# Fitting a minibinder to an arginine-rich helix-turn-helix surface

How does a small protein settle against a surface that mixes charge with grease? This site, on a helix-turn-helix transcriptional regulator from Actinomycetes, sets arginines and glutamates beside leucine and isoleucine side chains. A binder has to accommodate both, and any polar group it buries needs a partner to make up for lost water.

The target sequence: MVIFRRLLGEVLRAQRIRQGRTLRQVSADARVSLGYISEIERGQKEASSELLAALCAALDVPLSEILSEVSDAVALEEAALAMQLEDVTLDTTAMEQPLPDAGPRSGDVVASAA

The starting binder, 67 residues long: PTKKEQIEKLIKLGEGFIEEGLELILQALARGELSEEEKLEHIEDIIDYTLEDVRWVLNKIKEVINA

Folding the sequences together gives this model.
Amino acid sequence: MVIFRRLLGEVLRAQRIRQGRTLRQVSADARVSLGYISEIERGQKEASSELLAALCAALDVPLSEILSEVSDAVALEEAALAMQLEDVTLDTTAMEQPLPDAGPRSGDVVASAA
Amino acid sequence: PTKKEQIEKLIKLGEGFIEEGLELILQALARGELSEEEKLEHIEDIIDYTLEDVRWVLNKIKEVINA
Repeated sequence: MVIFRRLLGEVLRAQRIRQGRTLRQVSADARVSLGYISEIERGQKEASSELLAALCAALDVPLSEILSEVSDAVALEEAALAMQLEDVTLDTTAMEQPLPDAGPRSGDVVASAA
Repeated sequence: PTKKEQIEKLIKLGEGFIEEGLELILQALARGELSEEEKLEHIEDIIDYTLEDVRWVLNKIKEVINA
């Protein structure tokens, strides 16, 4: 399932970043190339059971916690799809980056972008 | 930790993300089994991935300043 591969990668990436860790640091602990970890995080490759176990060990996070986060993310995607089937087909918020600042440009132009 | 210490750690993390992104691009360019079109697709994906990480860092710095 393409959705699962993408969401698993996003969950693993979020865990790594929350811990303030680079790909290089996780690569050393998991004994996996940083390119391969990057491909997993970007949803470009499937993680084998053994690779997933190595990544969880390197991140010091139980596999059960990772799977729980993926399950929650999948549930949100499934609910969103169900809502599309009941309502208007498209509600596209184009090109949204990680959360924008709190308001229209008030004060300095740089204040919201810094 | 102080706000300054938090921001300094975030800057170092962002520098690391940029260096790794550049390393991944060089690795994609060096892959002889990929066509030029495949290399471009990988490089574009790596750029987007790296910029998302950098934006995350900048937003965290903003949060620390405003905390």

Every structure and effect described here is predicted, and no binding measurement is involved. All replacements are in the binder, and each variant is compared with the baseline, the best design up to that point.

## Tyr49 to Lys, Glu52 to Asn, Arg55 to Lys, Asn59 to Gln

What follows from these replacements along the second helix?

Together they are predicted to be severely damaging, leaving no reliable pose. Tyr49 normally packs against the target's Arg13, Leu23, Ser38 and Arg42 and hydrogen-bonds to Arg16 and Glu41, while Glu52 pairs with Arg13. Positions 55 and 59 have no lasting contacts. Lysine among arginines is a plausible culprit, but it is not tested alone.

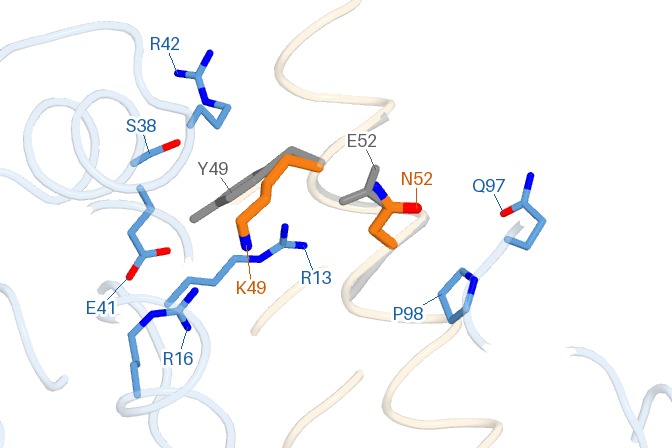
Tyr49 to Lys and Glu52 to Asn, overlaid on the earlier pose near target Arg13, Arg16, Glu41 and Arg42, with old side chains gray, new ones orange and target residues blue. The close-ups each come from a single predicted structure, whose polar contacts are dashed; the text follows the consensus of the predictions, so the two can differ.

## Glu23 to Ser

Can a small polar residue serve here in the first helix?

Serine is predicted to be damaging, and the binder's placement becomes uncertain. Glu23 forms a salt bridge with the target's Arg24 and rests against Leu34. Serine offers neither the charge nor the reach.

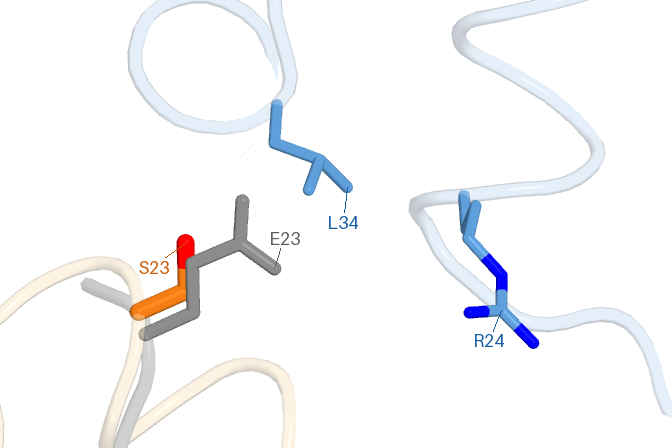
Glu23 to Ser, with target Arg24 and Leu34.

## Glu23 to Gln

And if the length stays while the charge goes?

The predicted damage is severe, again without a dependable pose. Glutamine closely matches glutamate in shape, which suggests that the charge facing the target's Arg24 is what matters.

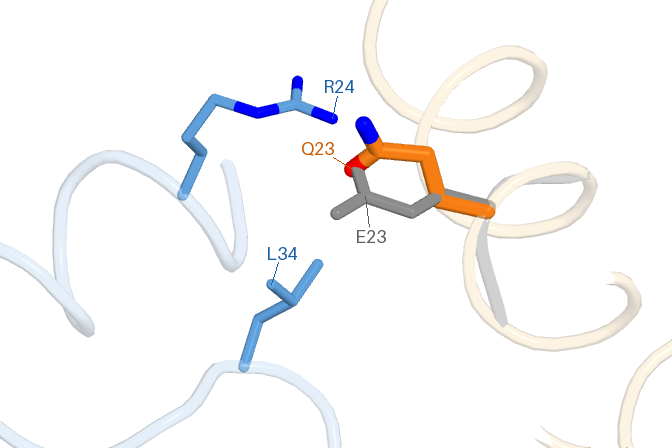
Glu23 to Gln, overlaid on the earlier pose by target Arg24 and Leu34.

## Gly16 to Ala, Glu20 to Ile, Tyr49 to Leu, Lys62 to His

How does a more hydrophobic set fare?

It is predicted to be highly damaging, and no trustworthy complex emerges. Glu20 hydrogen-bonds to the target's Thr22 and to the backbone of Leu23 and Arg24, which isoleucine's side chain cannot do. Leucine likewise lacks the hydroxyl of Tyr49. Either loss could matter, whereas Gly16 only grazes the target and Lys62 has no steady partner.

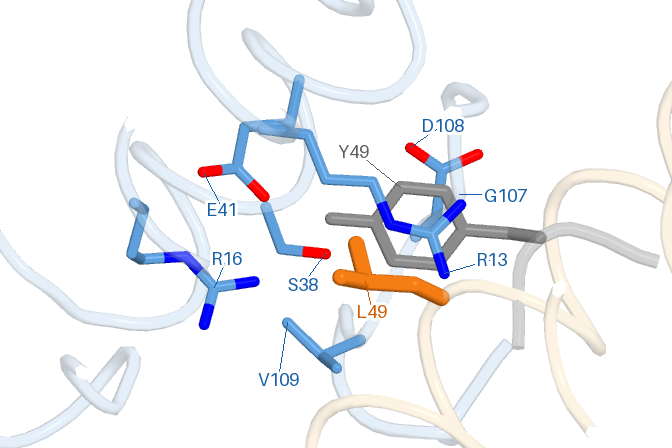
Tyr49 to Leu, near target Arg13, Arg16, Ser38 and Glu41.

## Asp45 to Trp

Is there room for a large ring here in the second helix?

Tryptophan is predicted to be damaging, with no settled pose. Asp45 makes a salt bridge with the target's Arg42 and a hydrogen bond with Gln44. Lost charge, added bulk or both may be responsible.

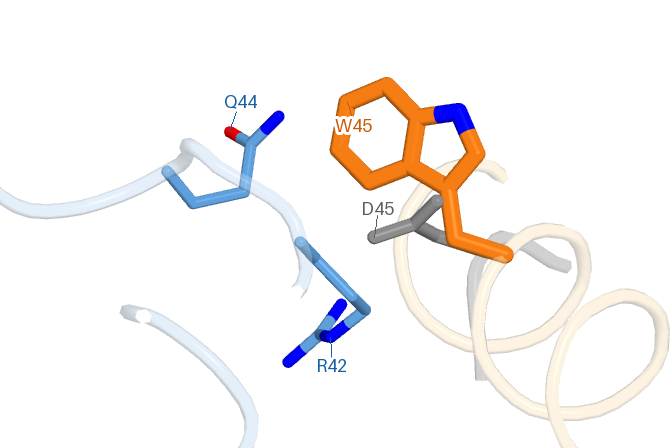
Asp45 to Trp, with target Arg42 and Gln44.

## His42 to Glu

What does an extra acid in the second helix do?

This replacement is predicted to be advantageous and becomes the baseline. His42 merely brushes the target's Glu39, while glutamate forms a salt bridge with the target's Arg42. That attraction apparently outweighs having a like charge near Glu39.

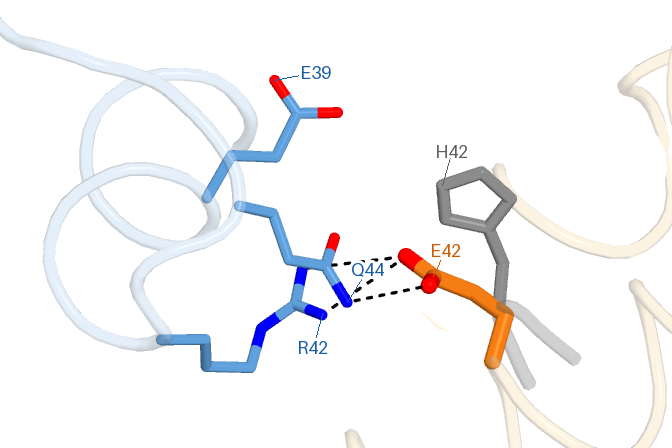
His42 to Glu, with target Glu39, Arg42 and Gln44.

## Glu20 to Asp, Gln27 to Met, Glu42 to Ala

What happens when two acids and an amide change together?

The combination is predicted to be advantageous, and all three carry forward. Asp20 keeps the hydrogen bonds to the backbone of the target's Leu23 and Arg24 and gains a salt bridge with Arg24, while giving up contact with Thr22 and Leu34. Met27, like glutamine, only skims Gly35. Ala42 sheds both the bridge to the target's Arg42 and the repulsion from Glu39. This variant alone cannot apportion the credit.

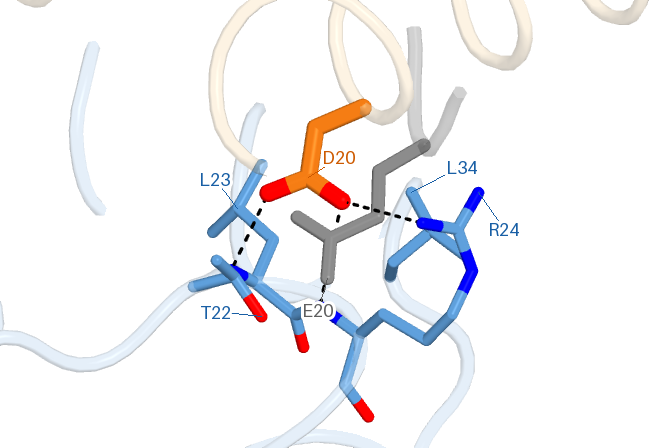
Glu20 to Asp, with target Thr22, Leu23, Arg24 and Leu34.

## Leu13 to Phe, Gly16 to Arg, Glu52 to Met

How do these replacements across both helices turn out?

They are predicted to be strongly damaging, and the pose is no longer credible. Leu13 lies against the target's loop at Gly20 and Arg21, where a ring may fit poorly. Arginine at 16 would add positive charge near the target's Arg24, and methionine removes the salt bridge to Arg13. Any of these could contribute.

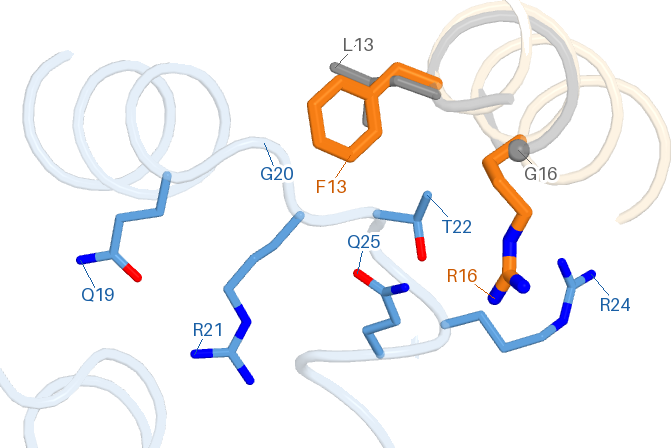
Leu13 to Phe and Gly16 to Arg, overlaid on the earlier pose near target Gly20, Arg21, Thr22 and Arg24.

## Leu24 to Gln, Asp45 to Tyr, Ile46 to Tyr

What about an amide and a pair of tyrosines?

Severe damage is predicted, with no clear docking arrangement. Leu24 packs on the target's Leu34 and Ser38, Asp45 bonds to Gln44, and Ile46 lightly touches Arg42. Making the first polar and enlarging the others may spoil the fit, though their effects cannot be separated.

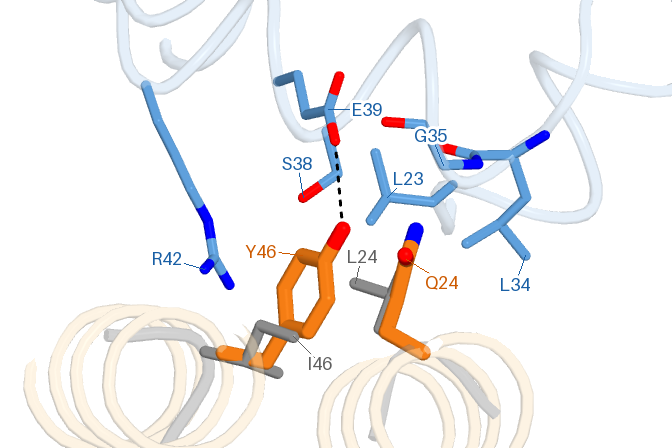
Leu24 to Gln and Ile46 to Tyr, near target Leu34, Ser38 and Arg42.

## Phe17 to Ser, Glu52 to Arg, Asp53 to Tyr

Can the binder trade away a ring and two acids this way?

The trade is predicted to be very damaging, and the model cannot place the binder with confidence. Phe17 covers the target's Ile17 and Thr22. Glu52 and Asp53 both pair with Arg13, and Asp53 also with Arg16. Lost packing and a reversed charge beside Arg13 are both reasonable suspects.

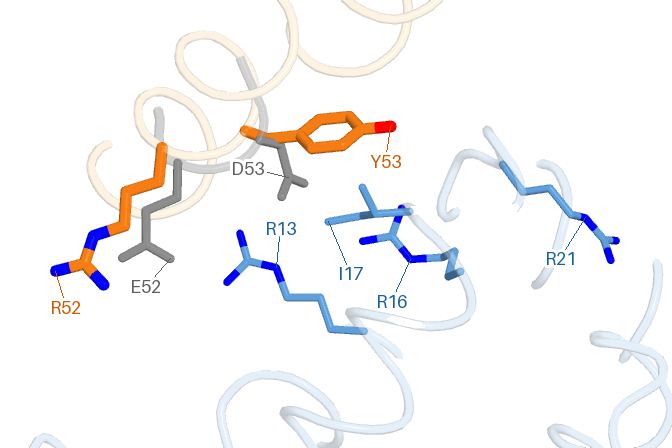
Asp53 to Tyr and Glu52 to Arg, overlaid on the earlier pose near target Arg13, Arg16 and Ile17.

## Asp20 to Glu

What does restoring the longer acid do?

Glutamate is predicted to be damaging. It retains the backbone hydrogen bonds and the salt bridge to the target's Arg24, and even regains Thr22 and Leu34, so the contacts do not explain the result. The comparison does suggest that aspartate contributed to the earlier gain.

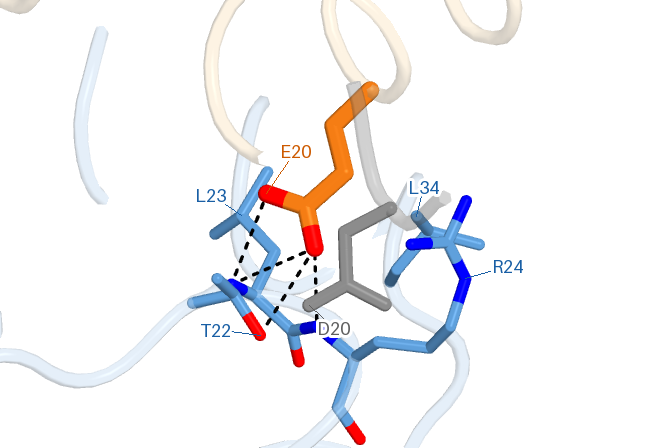
Asp20 to Glu, with target Thr22, Leu23, Arg24 and Leu34.

## Glu23 to Asp

Does acid length matter at position 23?

Aspartate is predicted to be tolerated, with essentially no change, and the baseline keeps Glu23. The salt bridge to the target's Arg24 survives while the Leu34 contact disappears. Taken with serine and glutamine, this points to charge mattering more than length.

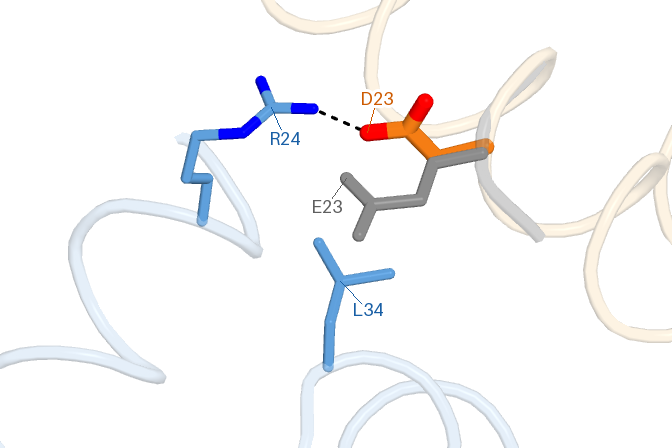
Glu23 to Asp, with target Arg24 and Leu34.

## Leu13 to Trp, Asp20 to Glu, Glu23 to Met

How does the first helix take these replacements?

They are predicted to be severely damaging and yield no convincing pose. Methionine removes a charge that faces the target's Arg24, and Glu20 is already unfavorable alone. Tryptophan may also crowd the loop at Gly20, but its share is unknown.

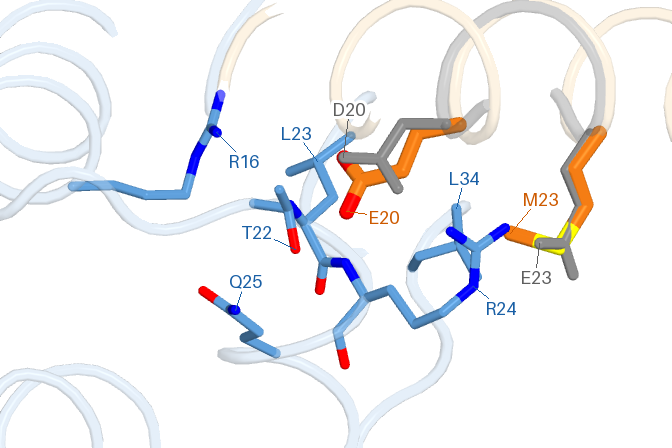
Asp20 to Glu and Glu23 to Met, overlaid on the earlier pose near target Thr22, Leu23, Arg24 and Leu34.

## Leu13 to Arg, Leu24 to Phe, Met27 to Leu, Ile46 to Val

What comes of reworking these hydrophobic positions?

This set is predicted to be heavily damaging, leaving the binding mode unresolved. Arg13 in the binder would approach the target's Arg21, and phenylalanine may be too large against Leu34 and Ser38. Positions 27 and 46 make only glancing contacts and seem less likely causes.

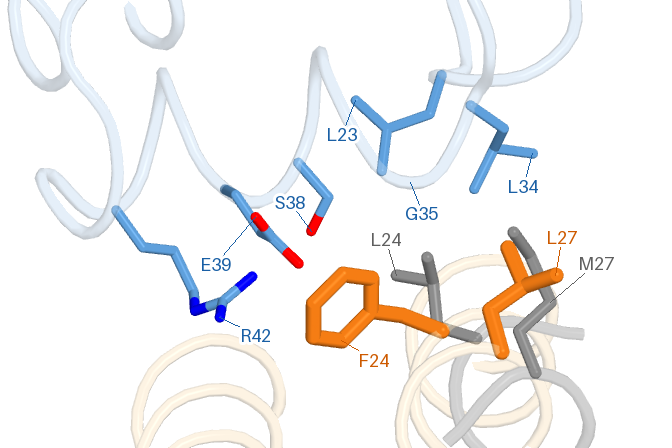
Leu24 to Phe and Met27 to Leu, near target Leu34, Gly35 and Ser38.

## Leu24 to Asp

Does an acid suit position 24?

Aspartate is predicted to be severely damaging. It still touches the target's Leu34 and hydrogen-bonds to Ser38, but the interface shifts elsewhere. The binder's Tyr49 loses its packing on target Leu23 and Ser38, its Asp53 parts from target Arg16, and its Arg31 nears the like-charged target Lys45. A charge at this hydrophobic contact probably unseats the binder.

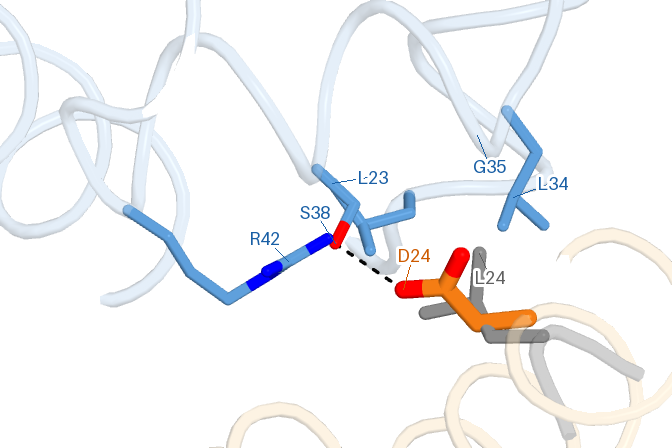
Leu24 to Asp, with target Leu23, Leu34 and Ser38.

## Phe17 to Tyr, Ala42 to Glu, Asp53 to Ala, Trp56 to Tyr

What results from exchanging two rings and relocating an acid?

The variant is predicted to be advantageous and becomes the baseline. Tyr17 keeps the packing on the target's Ile17 and Thr22 and adds a hydrogen bond to the backbone of Arg21. Glu42 again pairs with the target's Arg42, close to Glu39, and Tyr56 rests on Ile17 as tryptophan did. Ala53 gives up the salt bridges to Arg13 and Arg16, so these appear dispensable in this setting. The gain belongs to the group as a whole.

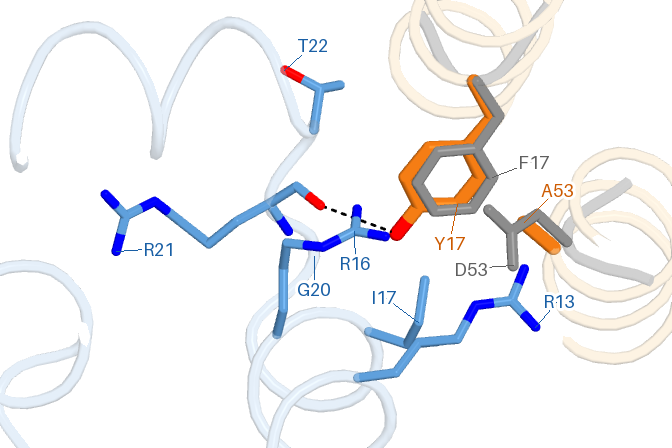
Phe17 to Tyr and Asp53 to Ala, near target Arg13, Arg16, Ile17, Arg21 and Thr22.

## The resulting design

This last variant is the best overall, predicted to be far better than the start and to have a confidently modelled interface. It carries Tyr17, Asp20, Met27, Glu42, Ala53 and Tyr56.

Its sequence: PTKKEQIEKLIKLGEGYIEDGLELILMALARGELSEEEKLEEIEDIIDYTLEAVRYVLNKIKEVINA

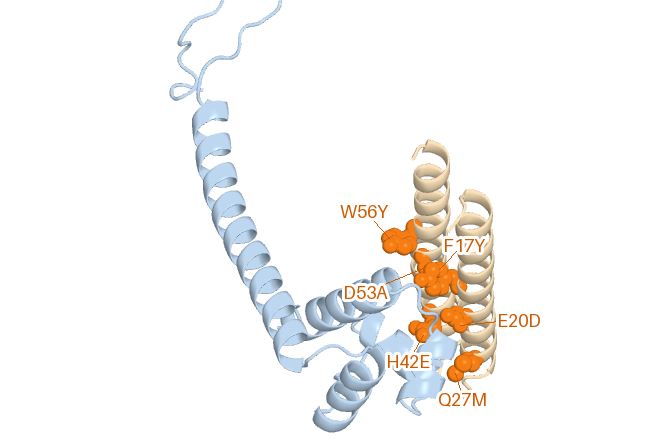
The whole final complex, with the target pale blue, the binder pale orange and side chains that differ from the start as orange spheres.

## What does this target want from a binder?

The predictions favor well-placed acids facing the target's arginines. Target Arg24 is best met by aspartate at binder position 20, which also bonds to the backbone, and either acid at 23. Asp45 and Glu42 meet target Arg42, although position 42 can be alanine in an improved design. Glu52 pairs with target Arg13, but is never changed alone.

Between these charges, the models favor leucine at 24 against target Leu34 and Ser38. They also retain Leu13 on the target's loop, aromatic rings at 17 and 56 on target Ile17, and Tyr49 for both packing and hydrogen bonds, though the evidence for these comes from grouped replacements.

The predictions argue against neutralizing position 23, lengthening the acid at 20, putting tryptophan at 45 or placing an acid at 24. More tentatively, they discourage positive charges near the target's arginines.